Variants of a minibinder against a MoaD/ThiS family protein

The starting design is a 90-residue minibinder that lays its fourth strand and first helix against a MoaD/ThiS family protein from Caldinitratiruptor microaerophilus.

Target sequence: MVIRLHGDLARAAGEHTARLSLESPLTVREVVTVLRGLYPGLGVGLDGRAGRVVVLRNRLPCLLDDPVTDGDLLDLIPEEP

Starting design: MIVEVRAPLPVGGAIILEAEPTPEGVIVTITIELPDETKRFSVAIPSEDGAGRIVRALALPYLPPREASALAERFRRATRRAARESRRAQ

The binder's strand pairs with the target backbone, Arg40 with target Glu23 and Ser24, and Ser42 with target Ser21. Binder Lys39 and Arg40 form salt bridges to target Glu30 and Glu23, while Phe41, Val43 and Ile45 cover a hydrophobic patch made of target Leu20, Leu22, Leu26, Val34 and Leu38. From the binder's helix, Arg53, Ile54 and Leu58 meet the target between Thr33 and Pro40. All structures and shifts in binding described here are computed predictions, not measurements.

1. Change: R40T/S42H. Predicted effect on the binder's hold: looser. Thr40 keeps the backbone pairing but gives up the salt bridge to target Glu23, while His42 adds a hydrogen bond to that glutamate and leans on target Ser21. Either change could be responsible, and the starting design remains the current lead.

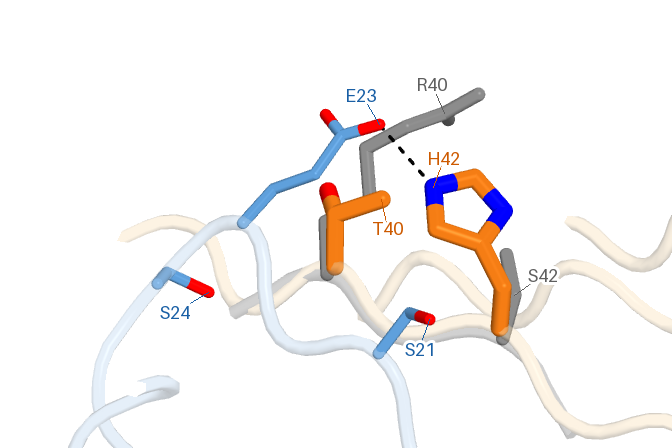
R40T/S42H beside target Ser21, Glu23 and Ser24, with old side chains in gray, new ones in orange and target residues in blue. Here and below, any dashes link polar atoms that lie close in one sampled model; the text follows the consensus of the predictions, so the two can differ.

2. For T38A, the prediction is a neutral change. Binder Thr38 only grazes target Ser24, and alanine does the same, so the threonine side chain seems to contribute little. The change is not kept.

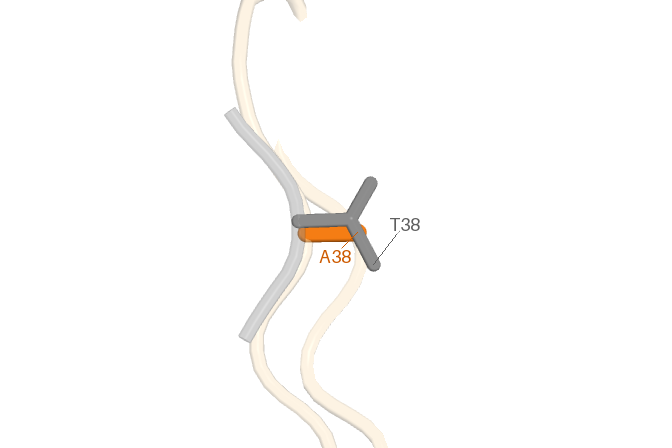
T38A, with no target residue near enough to be drawn.

3. If the binder takes on K39G, its engagement with the target is expected to be severely impaired. Lys39 lies against target Leu26 and pairs its charge with target Glu30. Glycine can do neither and may also loosen the strand, though the variant yields no reliable bound structure to inspect.

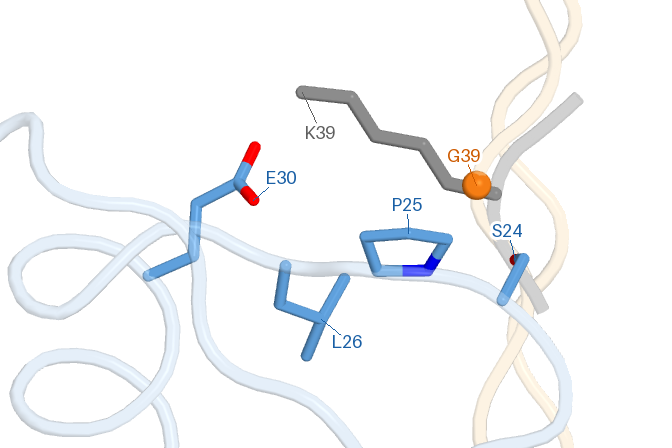
K39G near target Ser24, Pro25, Leu26 and Glu30.

4. With K39Q, predicted binding weakens sharply. Glutamine hydrogen-bonds to target Glu30, but the salt bridge and the contact with target Leu26 are gone. Elsewhere, binder Val43 gains target Leu38 and binder Ile54 loses target Val34. Since even a long polar side chain cannot stand in, the positive charge probably matters.

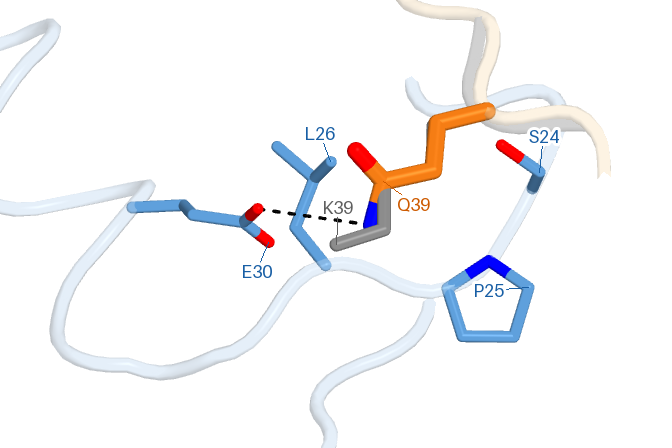
K39Q with target Leu26 and Glu30 alongside.

5. With F41I/A57V, the modelled binder holds the target far less firmly. Ile41 keeps the phenylalanine's partners and adds target Leu20, and Val57 presses on target Thr33 and Gly37 where alanine only brushed Thr33. However, binder Arg40 loses its backbone pairing with target Ser24, and binder Ile54 and Leu58 lose target Val34 and Thr33, respectively. The valine may wedge the helices apart, but its effect cannot be separated from the isoleucine's.

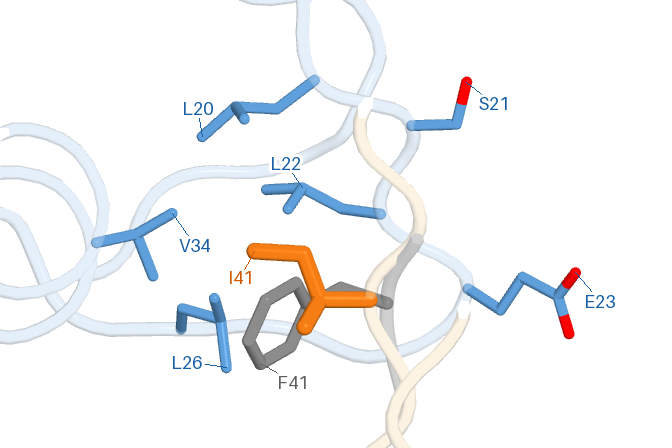
F41I among target Leu20, Leu22, Leu26 and Val34.

6. Change: V43S/R53V. Computed effect on the hold: much looser. Binder Val43 had covered target Leu20, and binder Arg53 had reached target Gly37 and Pro40. The variant cannot be placed on the target with any certainty, so we can only infer that a polar serine suits the hydrophobic patch poorly, that valine lacks arginine's reach and hydrogen bonding, or both.

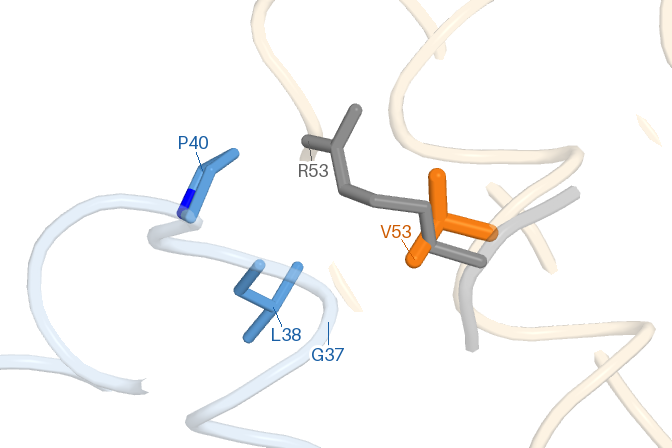
R53V opposite target Gly37, Leu38 and Pro40.

7. I54V comes out neutral in the prediction. The shorter side chain lets go of target Val34 but stays on target Gly37 and Leu38, which is apparently enough. The current lead keeps its isoleucine.

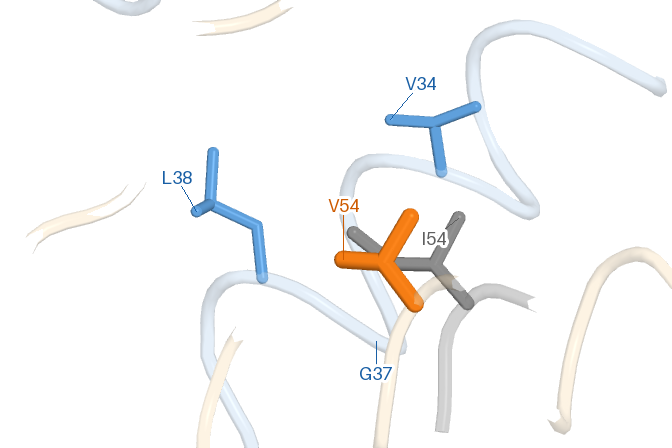
I54V facing target Val34, Gly37 and Leu38.

8. If the binder takes on R40L/F41W, its engagement is predicted to suffer badly. Leu40 loses the salt bridge to target Glu23 and the backbone pairing with target Ser24. Trp41 keeps target Leu26 and Val34 but not Leu22, and binder Lys39 leaves target Leu26. The strand seems less well seated, though this pair alone cannot say which change is to blame.

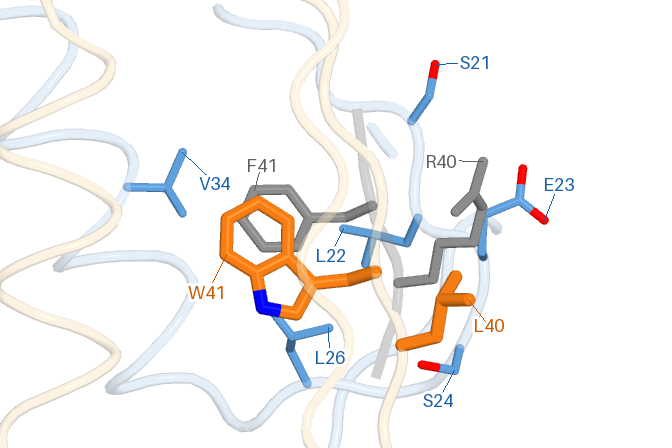
R40L/F41W beside target Leu22, Glu23, Ser24, Leu26 and Val34.

9. With F41W alone, computed binding also weakens greatly. Phenylalanine spans target Leu22, Leu26 and Val34, whereas tryptophan retains only Leu26. The indole is probably too large for this site, and it could account for the previous step without any help from R40L.

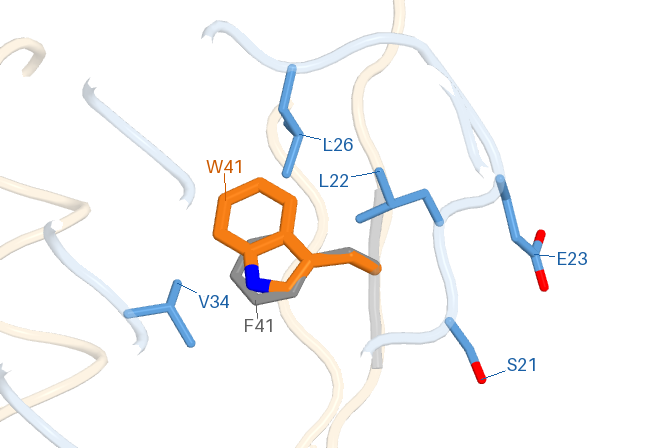
F41W next to target Leu22, Leu26 and Val34.

10. With G50A, the binder is predicted to hold the target more firmly. Gly50 just skims target Gly37, and alanine extends that light touch to target Leu38. That leucine now meets binder Val43 instead of Ile45, while binder Lys39 slips off target Leu26. With so little direct contact, the gain may come from alanine steadying the helix or subtly adjusting the fit. This variant becomes the current lead.

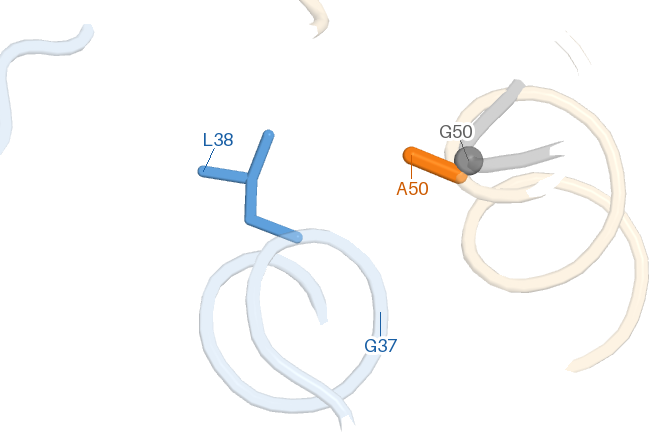
G50A near target Gly37 and Leu38.

11. Change: A50T/I54F. Expected effect on the hold: far looser. Thr50 has no lasting contact with the target, and Phe54 meets the same residues as isoleucine did. Binder Lys39 and Ile45 regain their earlier contacts, but binder Arg53 loses its hydrogen bond to target Gly37 and its packing against Gly37 and Pro40. Added bulk at either position may displace this end of the helix.

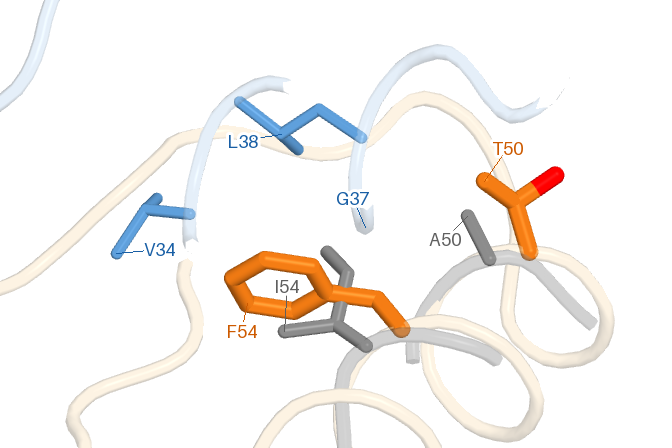
A50T/I54F by target Val34, Gly37 and Leu38, with the old binder superposed on the new pose.

12. For F41W, now in the Ala50 background, the prediction is a large setback. Tryptophan reaches target Leu22 and Leu26 but misses Val34. Binder Lys39 no longer rests against target Glu30, although binder Ile45 recovers target Leu38. The details differ from step 9, yet the larger ring again appears not to fit.

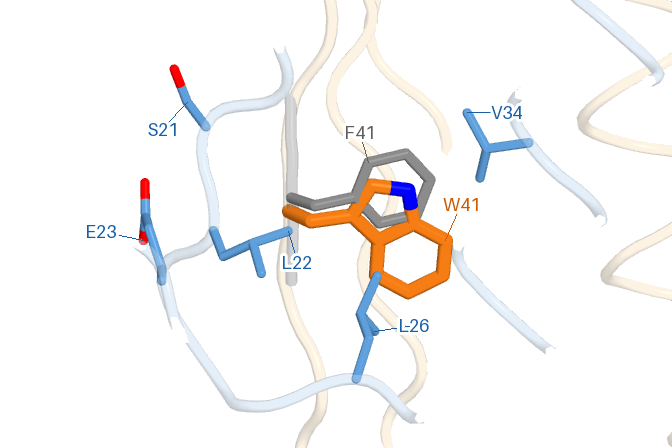
F41W in the Ala50 design, with target Leu22, Leu26 and Val34.

13. If the binder takes on F41L, its engagement is expected to be preserved. Leucine contacts only target Leu26, which binder Lys39 also regains. Losing target Leu22 and Val34 is thus tolerable here, which suggests that tryptophan's trouble is its bulk more than its missing contacts. The current lead retains Phe41.

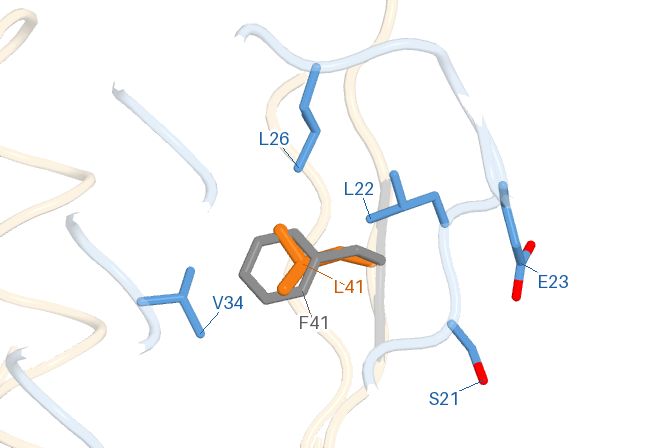
F41L alongside target Leu22, Leu26 and Val34.

14. With F41Y/V43L, modelled binding weakens severely. Tyr41 keeps target Leu26 but trades Leu22 and Val34 for packing and a hydrogen bond with target Glu30, against which binder Lys39 stops packing. Leu43 moves from target Leu20 and Leu38 to Val34. The backbone pairing with target Ser24 also goes, as does binder Arg53's packing against target Gly37. Both side chains grow, and either may crowd the interface.

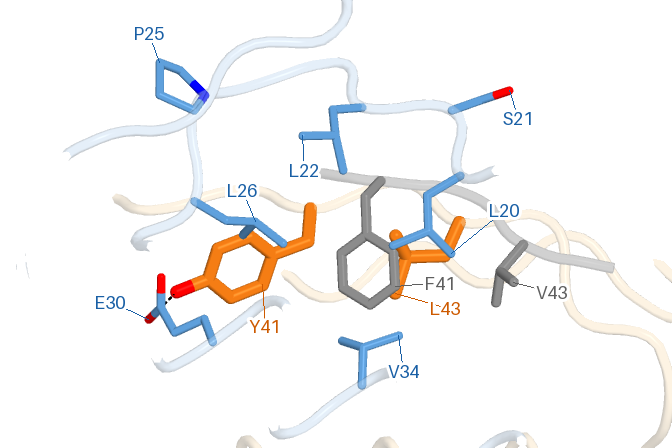
F41Y/V43L among target Leu20, Leu22, Leu26, Glu30 and Val34.

15. With V3Y/A57G, the computed hold on the target is firmer. Binder position 3 makes no persistent target contact before or after, and Gly57 grazes target Thr33 as alanine did. What is new is that binder Leu58 reaches target Glu30. Glycine might let the helices settle closer, or tyrosine might act through the binder's fold, but the contacts do not decide it. Both changes join G50A in the current lead.

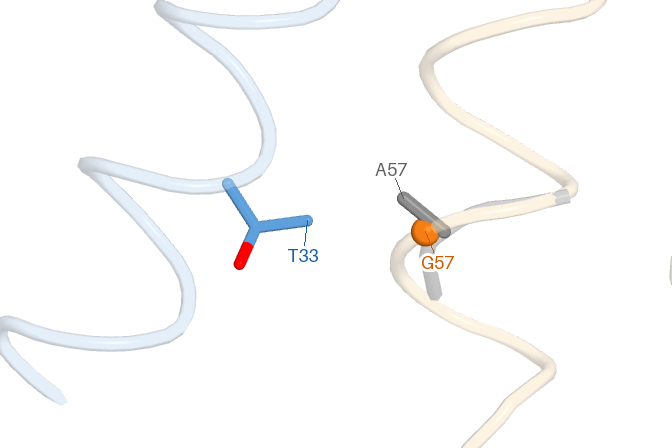
A57G opposite target Thr33.

16. Change: R40Q. Predicted effect on the hold: neither tighter nor looser. Glutamine gives up the salt bridge to target Glu23 but still lies against it and keeps the backbone bonds to target Glu23 and Ser24. This charge looks dispensable, so its loss alone is unlikely to explain step 1. The change is not carried forward.

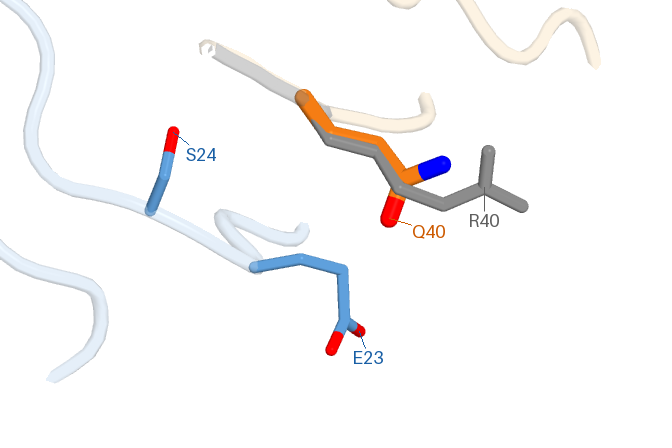
R40Q beside target Glu23 and Ser24.

17. R53F amounts to a predicted setback. Phenylalanine stays against target Gly37 but cannot hydrogen-bond to its backbone, and it misses target Pro40. Binder Leu58 also loses target Val34, while binder Thr38 picks up a backbone hydrogen bond to target Ser24. Arginine's long, polar side chain probably suits the end of the target helix, where backbone carbonyls tend to be exposed.

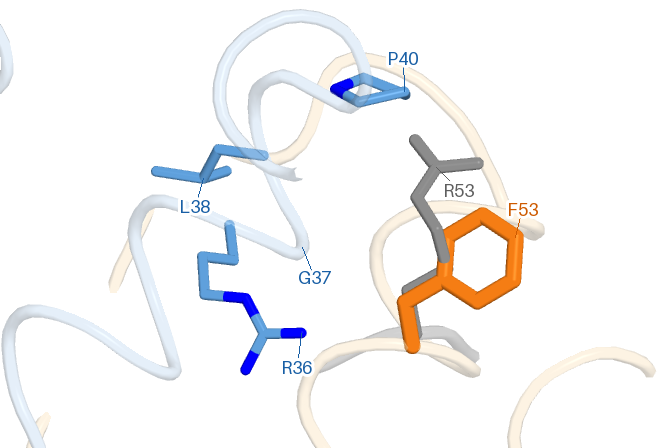
R53F facing target Arg36, Gly37, Leu38 and Pro40.

18. If the binder takes on S42T/R53I, its engagement is expected to be impaired. Thr42 preserves the backbone pairing with target Ser21. Ile53 touches target Gly37 but loses the hydrogen bond and target Pro40, with the same shifts at binder Thr38 and Leu58 as in step 17. That resemblance points to position 53, although S42T is never tested alone. The current lead stands.

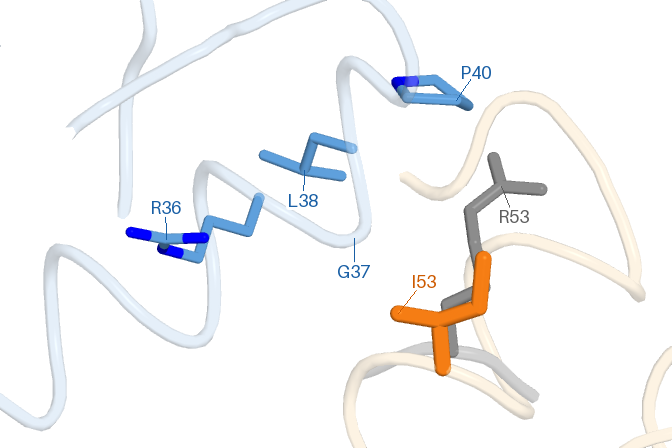
R53I near target Arg36, Gly37, Leu38 and Pro40.

The best design overall is the one from step 15, carrying V3Y/G50A/A57G. It is predicted to bind far better than the start, and its interface is modelled with confidence.

Final design: MIYEVRAPLPVGGAIILEAEPTPEGVIVTITIELPDETKRFSVAIPSEDAAGRIVRGLALPYLPPREASALAERFRRATRRAARESRRAQ

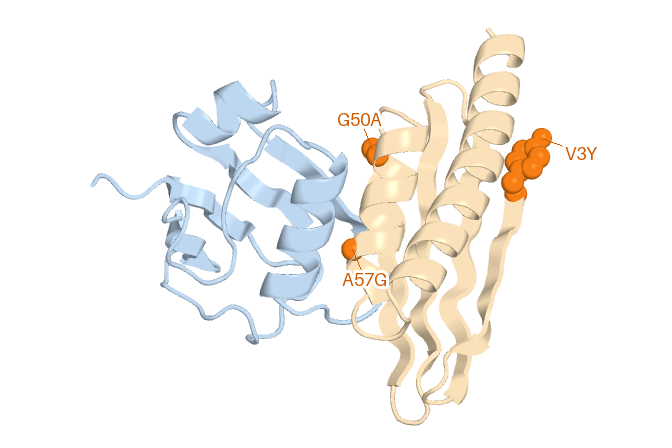
The whole final complex, with the target pale blue, the binder pale orange and the side chains that differ from the start as orange spheres.

Against this target, the predictions favor a binder strand that pairs with target Ser21, Glu23 and Ser24 through the backbone of positions 40 and 42. Of the salt bridges, the one to keep runs from binder Lys39 to target Glu30, since glutamine serves as well as arginine at binder position 40. The hydrophobic patch prefers moderate nonpolar side chains on the binder: phenylalanine or leucine at 41 and isoleucine or valine at 54, with Val43 and Leu58 completing the cover. Binder Arg53 is favored where it can hydrogen-bond to the backbone of target Gly37 and lie against target Pro40.

On the binder's helix, the predictions favor small residues close to the target, with alanine at 50 and, in company with Tyr3, glycine at 57. They argue against removing the charge at 39, putting tryptophan at 41 or making 53 hydrophobic. Tyrosine or isoleucine at 41, serine or leucine at 43, and bulkier residues at 50, 54 or 57 also deserve caution, though each fares badly only as part of a pair and is never tested alone.